Covering a mixed patch of protein surface is a chemical compromise: greasy side chains need burying, while any polar group that loses its water needs a new partner. This site on TssJ, a lipoprotein of the type VI secretion system, poses that problem with leucines and valines set among acidic and basic side chains.

The target sequence: MLPTSLIKTMRWLMPFIAISLTGCGVAQSVTDGTKSAFNSVFYKKIKILHLDFTARETLNIDARENNPLSEPVVVRVYQLKDRKIFDKTVYMQLLQDDSSILKDDMLASRDVVVKPGGDASLDMPMEEAAQFVAVVGLFRHPDEVNSTWKQVIKRSDLDPDKPRTLEAGENHLTLQPLKDN

The starting binder, a nanobody: QVQLVESGGGLVQAGGSLRLSCAASGRTLRNYTVGWFRQAPGKEREFVAAITWIIGSTYYADSVKGRFTISRDNAKNTVYLQMNSLKPEDTAVYYCAAGLLPYYGYRPEDKYDYWGQGTQVTVSS

Predicted starting complex, target first:
């Protein structure tokens, strides 16, 4: 008759088996964590980066002027391996020499001109090593207080079926929220 | 660090044409607006024309629209001002200027960091 003693022994062995399964689960979890890390790194497949731009009628002004005129703005898009240097870069540093400042982080760049009240689109090959898409407006008098002259989009937030739109205003960029469609 | 040298000035009769050149050295003009200003004797320096280097957007003072054309040559790092239908009131010293901040077309000269020494244009009656 092996009722309660064997059950207790099996229950005490089950924590060891559970530790082994947790160990295998840790090895499985490391393997599954590796697969989960691969799934986290395996973003939706993007071969072409597509961004849309829209502009306010009041665009790229210098509000310090008595009668500020709207001007076209150059929107510069970078594909970056890492965002840390870009995040700490001030407007004038980037404007003077973005290649030197961004160094090996910058994989690609493209310029788009946006006119007051106009729309524009960008298509460029998506760099395989890119982890971030950085967007800057080359404004005459940028909003440097809030740093809204620049925006960063994580690679993981990109969806080829839901392209992102940025709005350019008088001295700032706004990343528009995604619509549910 | 940007050095600007103007050339092409001279004496011309009213209705004539001149082409001014502004050669830049020391740094690429990639993120610059390059402008022309002029100063007649006894007058304040005034904006004439500007071009944004990257996209080539052009801006003109009202007094020169339709008569003057600004252009650039990327390979030569040079900006040109083609001046047609010249009038005696176009007589001035013409200055080339470069400003790092983009798209300051006809607006304030204090946004231009680098200046040439100027070239004289004289339009006779």
């Amino acid at each position: 008759m092996l009722p309660t003693s064997l059950i207790k022994t099996m229950r005490w062995l089950m924590p060891f088996i559970a530790i082994s399964l947790t160990g295998c689960g840790v090895a499985q979890s490391v393997t599954d964590g590796t697969k989960s890390a691969f799934n986290s790194v395996f973003y939706k497949k993007i071969k072409i980066l597509h961004l849309d731009f829209t502009a306010r009628e009041t665009l790229n002004i210098d509000a310090r002027e008595n009668n500020p005129l709207s001007e076209p703005v150059v929107v510069r898009v970078y594909q970056l391996k890492d965002r840390k240097i870009f995040d700490k870069t001030v407007y004038m540093q980037l404007l003077q020499d973005d290649s030197s400042i961004l160094k090996d982080d910058m994989l690609a760049s493209r310029d788009v001109v946006v006119k007051p009240g106009g729309d524009a689109s960008l298509d460029m090959p998506m760099e395989e090593a890119a982890q971030f898409v950085a967007v800057v407006g080359l404004f005459r008098h940028p909003d440097e207080v809030n740093s809204t002259w620049k925006q960063v989009i994580k690679r993981s937030d990109l969806d080829p079926d839901k392209p992102r739109t940025l709005e350019a205003g008088e001295n700032h960029l706004t990343l528009q929220p995604l619509k549910d469609n | 660090q940007v050095q600007l040298v103007e050339s092409g000035g001279g004496l011309v009769q009213a209705g004539g044409s001149l082409r001014l050149s502004c050669a830049a050295s020391g740094r690429t003009l990639r993120n610059y607006t390059v402008g022309w200003f002029r100063q007649a004797p006894g007058k304040e320096r005034e904006f004439v024309a500007a071009i944004t280097w990257i996209i080539g957007s052009t801006y003109y003072a009202d007094s020169v629209k339709g008569r003057f054309t600004i252009s650039r040559d990327n390979a030569k790092n040079t900006v040109y001002l083609q001046m047609n239908s010249l009038k005696p009131e176009d007589t001035a010293v013409y200055y080339c200027a470069a400003g790092l901040l983009p798209y300051y077309g006809y607006r304030p000269e204090d946004k231009y960091d680098y200046w040439g020494q100027g070239t004289q244009v004289t339009v006779s009656s």

All structures and binding effects here are computed predictions, not laboratory measurements. Numbering runs sequentially along each chain, with no antibody scheme. Each step makes replacements in the parent sequence, the best design so far.

## Step 1: Arg30 and Tyr103

The binder's Arg30, in CDR1, sits near the like-charged target Arg76, while Tyr103, in CDR3, makes no steady contact. How would Arg30 to Pro with Tyr103 to Pro fare? Far worse, the prediction says.

No reliable binding arrangement emerges. Proline restricts the backbone and may distort either loop, but the paired replacements cannot be judged separately.

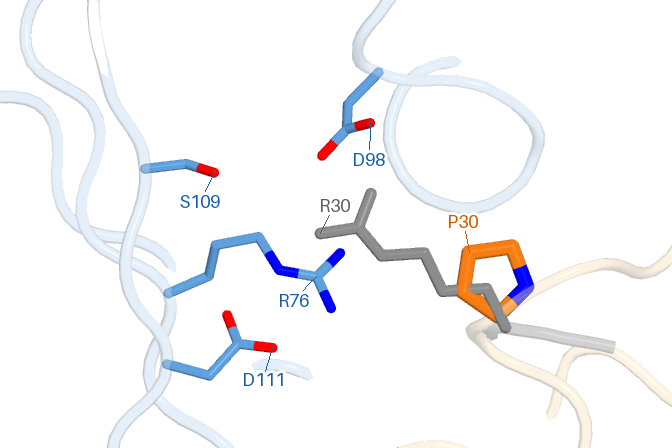
Arg30 to Pro, overlaid on the parent's pose near target Arg76, Asp98, Ser109 and Asp111, with the old side chain gray, the new one orange and target residues blue. In every panel, a dashed line is a polar contact in that particular model; the text counts only contacts that most of the models share.

## Step 2: Tyr103

Would Tyr103 to Phe, removing the hydroxyl from this unengaged binder residue, raise or lower predicted binding? Neither, most likely.

Phenylalanine finds no lasting contact either, so the hydroxyl seems to have little to do in this pose. The parent stays.

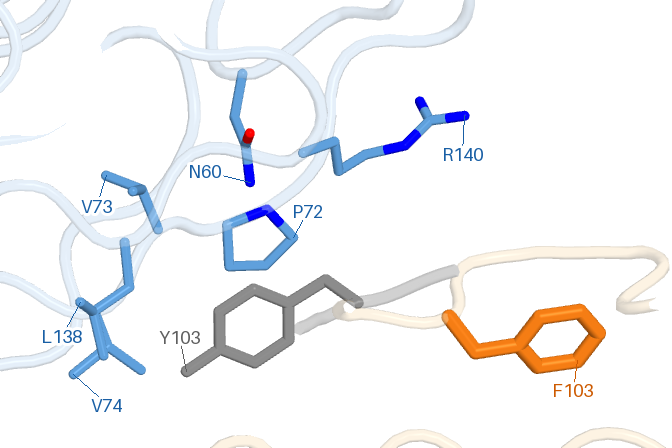
Tyr103 to Phe, with target Asn60, Val74, Leu138 and Arg140.

## Step 3: Pro108

The binder's Pro108, in CDR3, has no regular partner on TssJ. How does Pro108 to Tyr look? Unremarkable, with predicted binding about unchanged.

The new ring also stays off the target. Elsewhere, binder Arg30 gains a hydrogen bond to target Ser109 while binder Tyr104 leaves target Arg140, perhaps an even trade. Proline is retained.

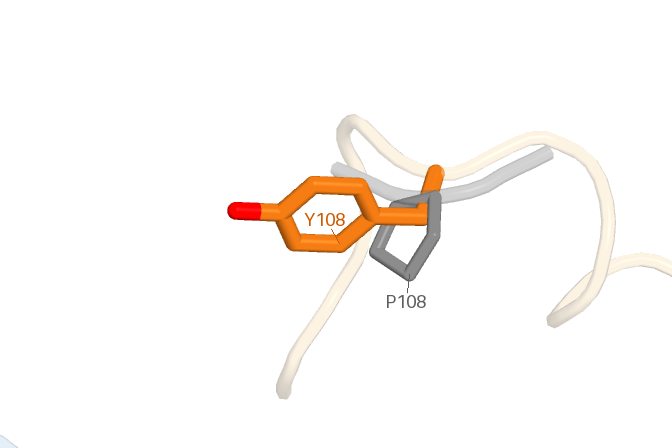
Pro108 to Tyr, with the old binder overlaid on the new pose and no target residue close enough to draw.

## Step 4: Leu100 and Leu101

In CDR3, Leu100 rests against the target's helical Leu95 and Gln96, and Leu101 grazes Met92 and Leu95. Which way would computed binding move with Leu100 to Lys and Leu101 to Trp? Downward, most likely.

Lysine keeps Gln96 but loses Leu95, and tryptophan only brushes target Pro72, Leu95 and Leu138. Added charge or bulk may fit this greasy spot poorly, and both leucines stay.

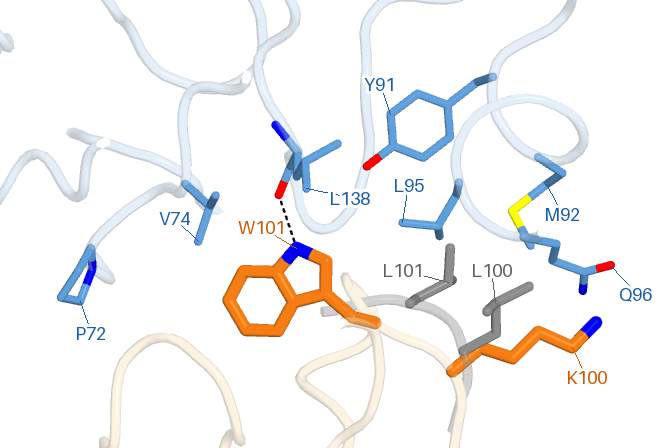
Leu100 to Lys and Leu101 to Trp, with target Pro72, Met92, Leu95, Gln96 and Leu138.

## Step 5: Tyr104

The binder's Tyr104, in CDR3, lies against target Arg140. Is the design improved by Tyr104 to Gly? It appears so: predicted binding rises.

Glycine barely reaches target Glu71, which hardly explains the gain. Shedding the ring and freeing the backbone may let CDR3 settle more comfortably. Gly104 joins the parent sequence.

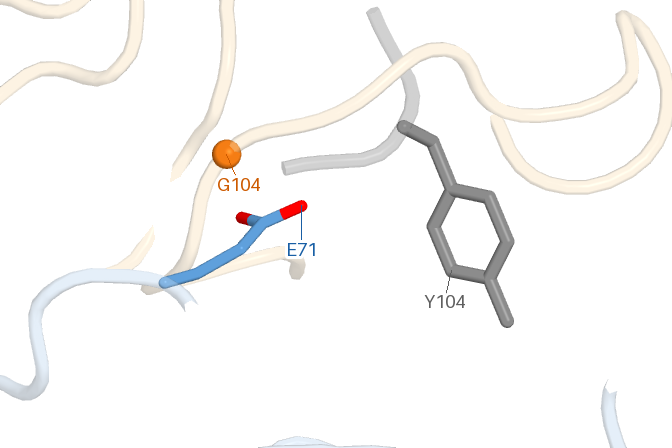
Tyr104 to Gly near target Glu71, with the old binder overlaid on the new pose.

## Step 6: Asn31

In CDR1, Asn31 hydrogen-bonds to target Arg76 and the backbone of Leu95, and also nestles against that leucine. Does Asn31 to Gln leave modelled binding better or worse? Much worse.

The binder no longer docks convincingly. Glutamine offers the same amide one carbon farther out, suggesting that these hydrogen bonds demand an exact reach. Asparagine stays.

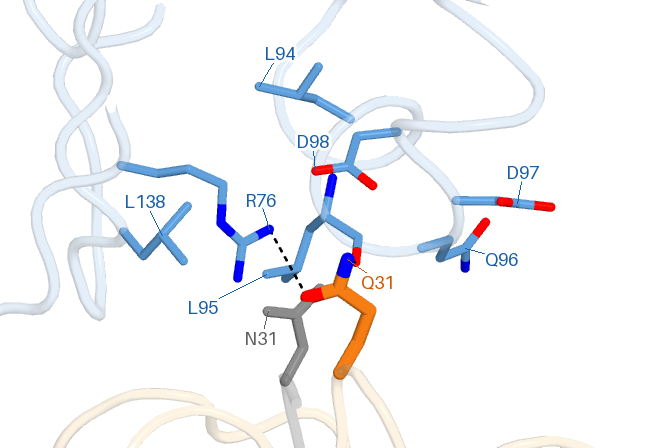
Asn31 to Gln, with target Arg76, Leu95, Gln96 and Asp98.

## Step 7: Arg107

The binder's Arg107, in CDR3, began near target Arg140 but now has no steady contact. How would Arg107 to Tyr fare? It is predicted to be on par with the parent.

Tyrosine makes no lasting contact either, and binder Arg30 loses a salt bridge to target Asp98. With no net gain, the replacement is set aside.

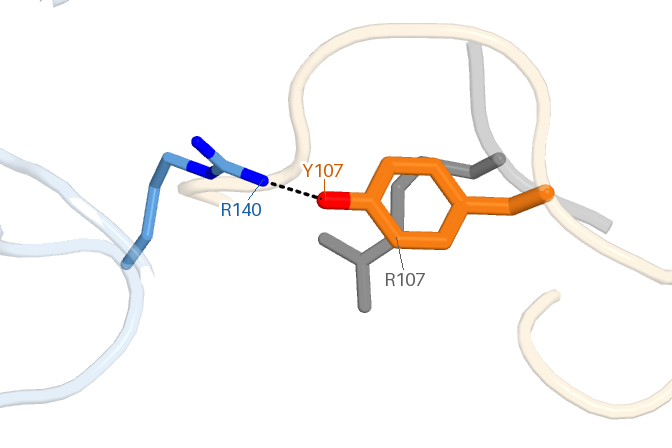
Arg107 to Tyr, with target Arg140.

## Step 8: Pro102 and Gly105

In CDR3, Pro102 leans on target Leu138 and Gly105 skims target Glu71. Would Pro102 to Leu with Gly105 to Asp raise or lower predicted binding? Raise it, most likely.

Leucine keeps the Leu138 contact, and aspartate finds no steady partner. Binder Tyr103 gains a hydrogen bond to the backbone of target Val74, although binder Arg30 and Ile55 part from target Asp98 and Pro72, respectively. A reshaped loop may seat Tyr103 better, but neither replacement can be credited alone. Both are carried forward.

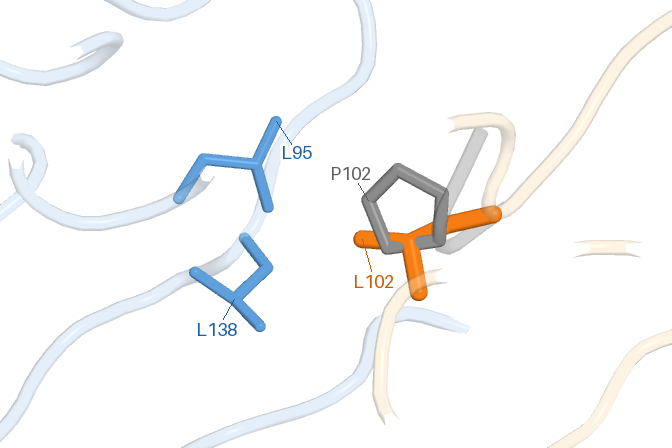
Pro102 to Leu, with target Leu95 and Leu138.

## Step 9: Asn31 and Tyr103

The binder's Tyr103 now presses against target Asn60, Val73, Leu138 and Arg140, and hydrogen-bonds to the backbones of Val74 and Leu138. Binder Asn31 still holds target Arg76 and Leu95. How do Asn31 to Gly and Tyr103 to Phe look together? Very poor; predicted binding deteriorates sharply.

The pose becomes uncertain. Both replacements remove hydrogen-bonding groups, so either could be responsible, and neither is kept.

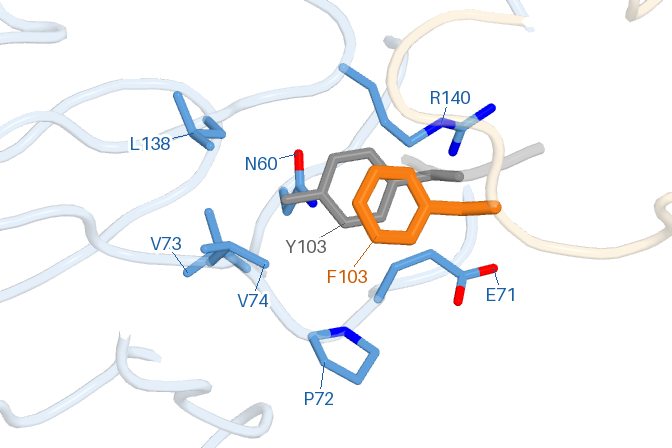
Tyr103 to Phe, with target Asn60, Val73, Val74, Leu138 and Arg140.

## Step 10: Tyr103

Where would computed binding move with Tyr103 to Lys alone, changing the binder residue lodged among target Val74, Leu138 and Arg140? Steeply downward, most likely.

Lysine contacts only target Glu71. A flexible, charged chain probably cannot fill the ring's space, and may be unwelcome near Arg140. Tyrosine stays.

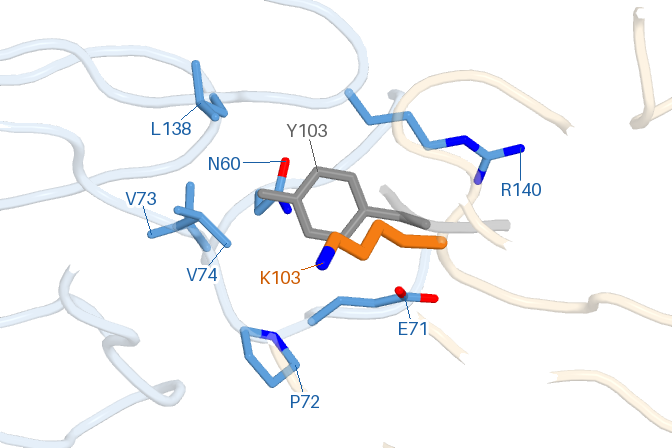
Tyr103 to Lys, with target Glu71, Val74, Leu138 and Arg140.

## Step 11: Arg30 and Tyr103

Binder Arg30 now lies along target Arg76 despite their like charges, hydrogen-bonds to Ser109 and forms a salt bridge with Asp111. Tyr103 keeps its backbone hydrogen bonds. Is the binder improved by Arg30 to Ser with Tyr103 to Thr? It appears not; predicted binding is far worse.

No dependable pose is found. Both new residues carry hydroxyls but are probably too short to reach the old partners, and their separate costs are unknown. The parent stands.

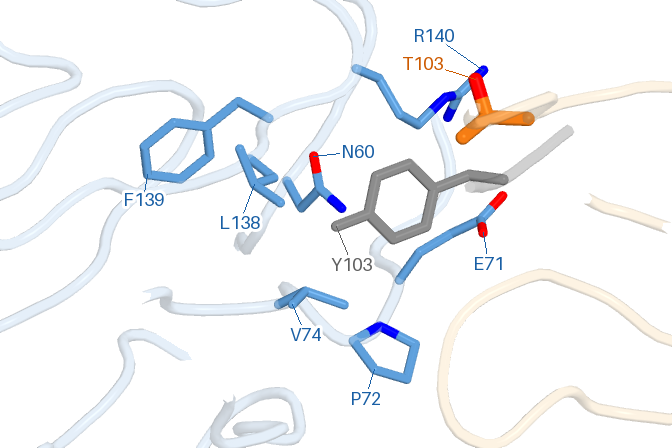
Tyr103 to Thr, overlaid on the parent's pose near target Asn60, Val74, Leu138 and Arg140.

## Step 12: Leu100 and Tyr103

Binder Leu100 covers target Leu95 and Gln96, while Tyr103 bonds to the backbones of target Val74 and Leu138. Do Leu100 to Asn and Tyr103 to Phe leave predicted binding better or worse? Far worse.

Asparagine holds only Leu95, and phenylalanine has no steady contact. Binder Arg30 gains a salt bridge to target Asp98 and binder Leu102 meets Leu95, apparently too little compensation for the combined losses. The pair is dropped.

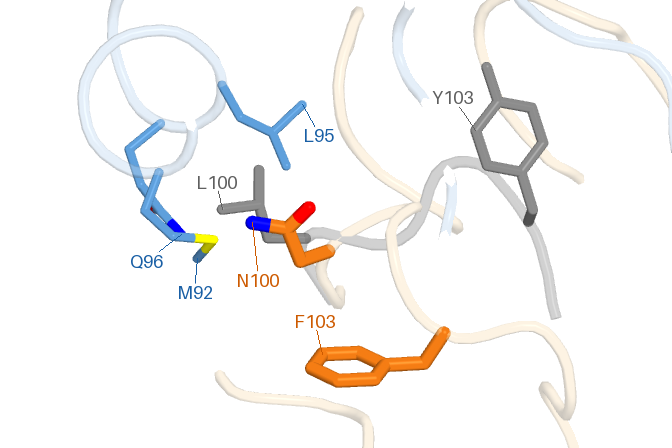
Leu100 to Asn and Tyr103 to Phe, with the old binder overlaid on the new pose and target Met92, Leu95 and Gln96 drawn.

## Step 13: Arg107

The binder's Arg107 still lacks a steady partner. How would Arg107 to Tyr fare in the present parent? Better, the prediction says.

Tyrosine stays off the target, but binder Asp105 gains a salt bridge with target Arg140. Removing a nearby positive charge may free the aspartate to pair across the interface. That would fit the flat result in step 7, when position 105 was glycine. Tyr107 is carried forward.

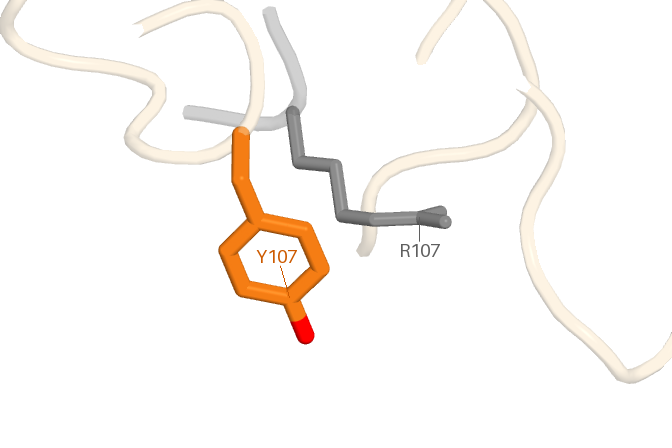
Arg107 to Tyr, with no target residue close enough to draw.

## Step 14: Ile55 and Leu101

In CDR2, Ile55 rests on the target's strand residues Val74 and Val113, while binder Leu101 contacts target Leu95 and Leu138. Would Ile55 to Leu with Leu101 to Trp raise or lower predicted binding? Lower it, most likely.

Leu55 retains only Val113, and tryptophan makes no steady contact. Binder Leu102 and Tyr103 pick up packing on target Leu138 and Val74, respectively, but Tyr103 leaves target Glu71, and binder Asp105 loses its Arg140 bridge along with its repulsive approach to target Glu65. Shape seems to matter as well as greasiness, though the blame cannot be divided. The parent stays.

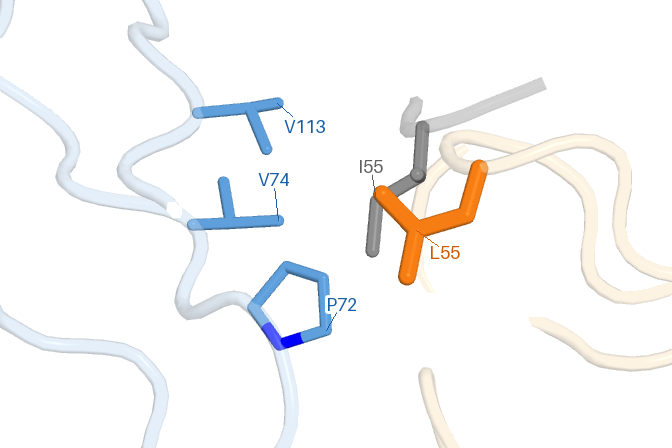
Ile55 to Leu, with target Pro72, Val74 and Val113.

## Step 15: Tyr103

Binder Tyr103 sits among target Asn60, Glu71, Val73, Leu138 and Arg140, hydrogen-bonded to the Val74 and Leu138 backbones. How does Tyr103 to Phe look on its own here? Very poor, with a large predicted loss.

Phenylalanine merely brushes target Asn60, Glu71, Pro72 and Leu138. The hydroxyl, dispensable in step 2, appears to anchor the ring now that the loop around it has changed. Tyrosine is retained.

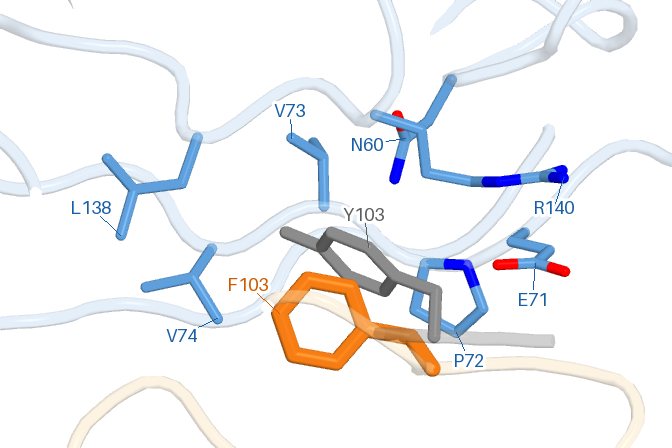
Tyr103 to Phe, with target Asn60, Glu71, Val74, Leu138 and Arg140.

## What this target wants

The best design comes from step 13 and carries Pro102 to Leu, Tyr104 to Gly, Gly105 to Asp and Arg107 to Tyr. Its predicted binding is far better than the starting nanobody's, with moderate confidence in the modelled interface.

Its sequence: QVQLVESGGGLVQAGGSLRLSCAASGRTLRNYTVGWFRQAPGKEREFVAAITWIIGSTYYADSVKGRFTISRDNAKNTVYLQMNSLKPEDTAVYYCAAGLLLYGDYYPEDKYDYWGQGTQVTVSS

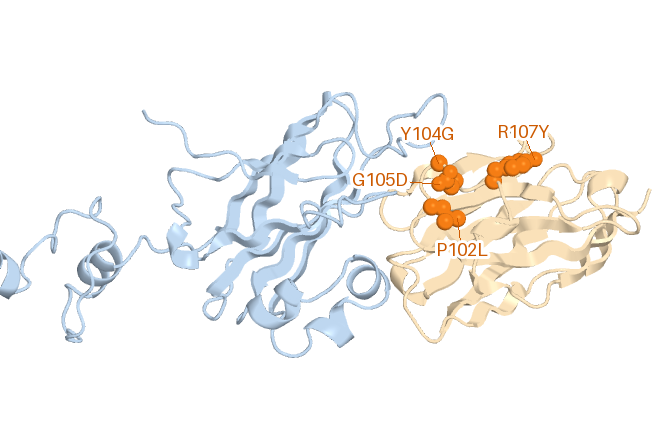
The whole final complex, with the target pale blue, the binder pale orange and side chains that differ from the start as orange spheres.

The predictions favor two polar anchors on the binder: asparagine at 31 for target Arg76 and the Leu95 backbone, and tyrosine at 103 for the Val74 and Leu138 backbones. Around Tyr103, they favor glycine at 104, whose backbone ends up hydrogen-bonded to target Glu71, and aspartate at 105 facing target Arg140, helped by uncharged tyrosine at 107. Leu102 arrived with Asp105, so its own value is unresolved.

Branched hydrophobic side chains supply the packing: binder Leu100 and Leu101 on target Leu95, and Ile54 and Ile55 on target Val74. Binder Arg30 adds a salt bridge to target Asp111, and Arg27 a hydrogen bond to the Gln96 backbone, though none of these supporting residues was tested alone.

The clearest things to avoid, by these predictions, are lengthening Asn31 and replacing Tyr103 once it is seated, even with phenylalanine. Polar residues at 100, tryptophan at 101, leucine at 55 and proline or serine at 30 are also suspect, but appeared only in paired replacements.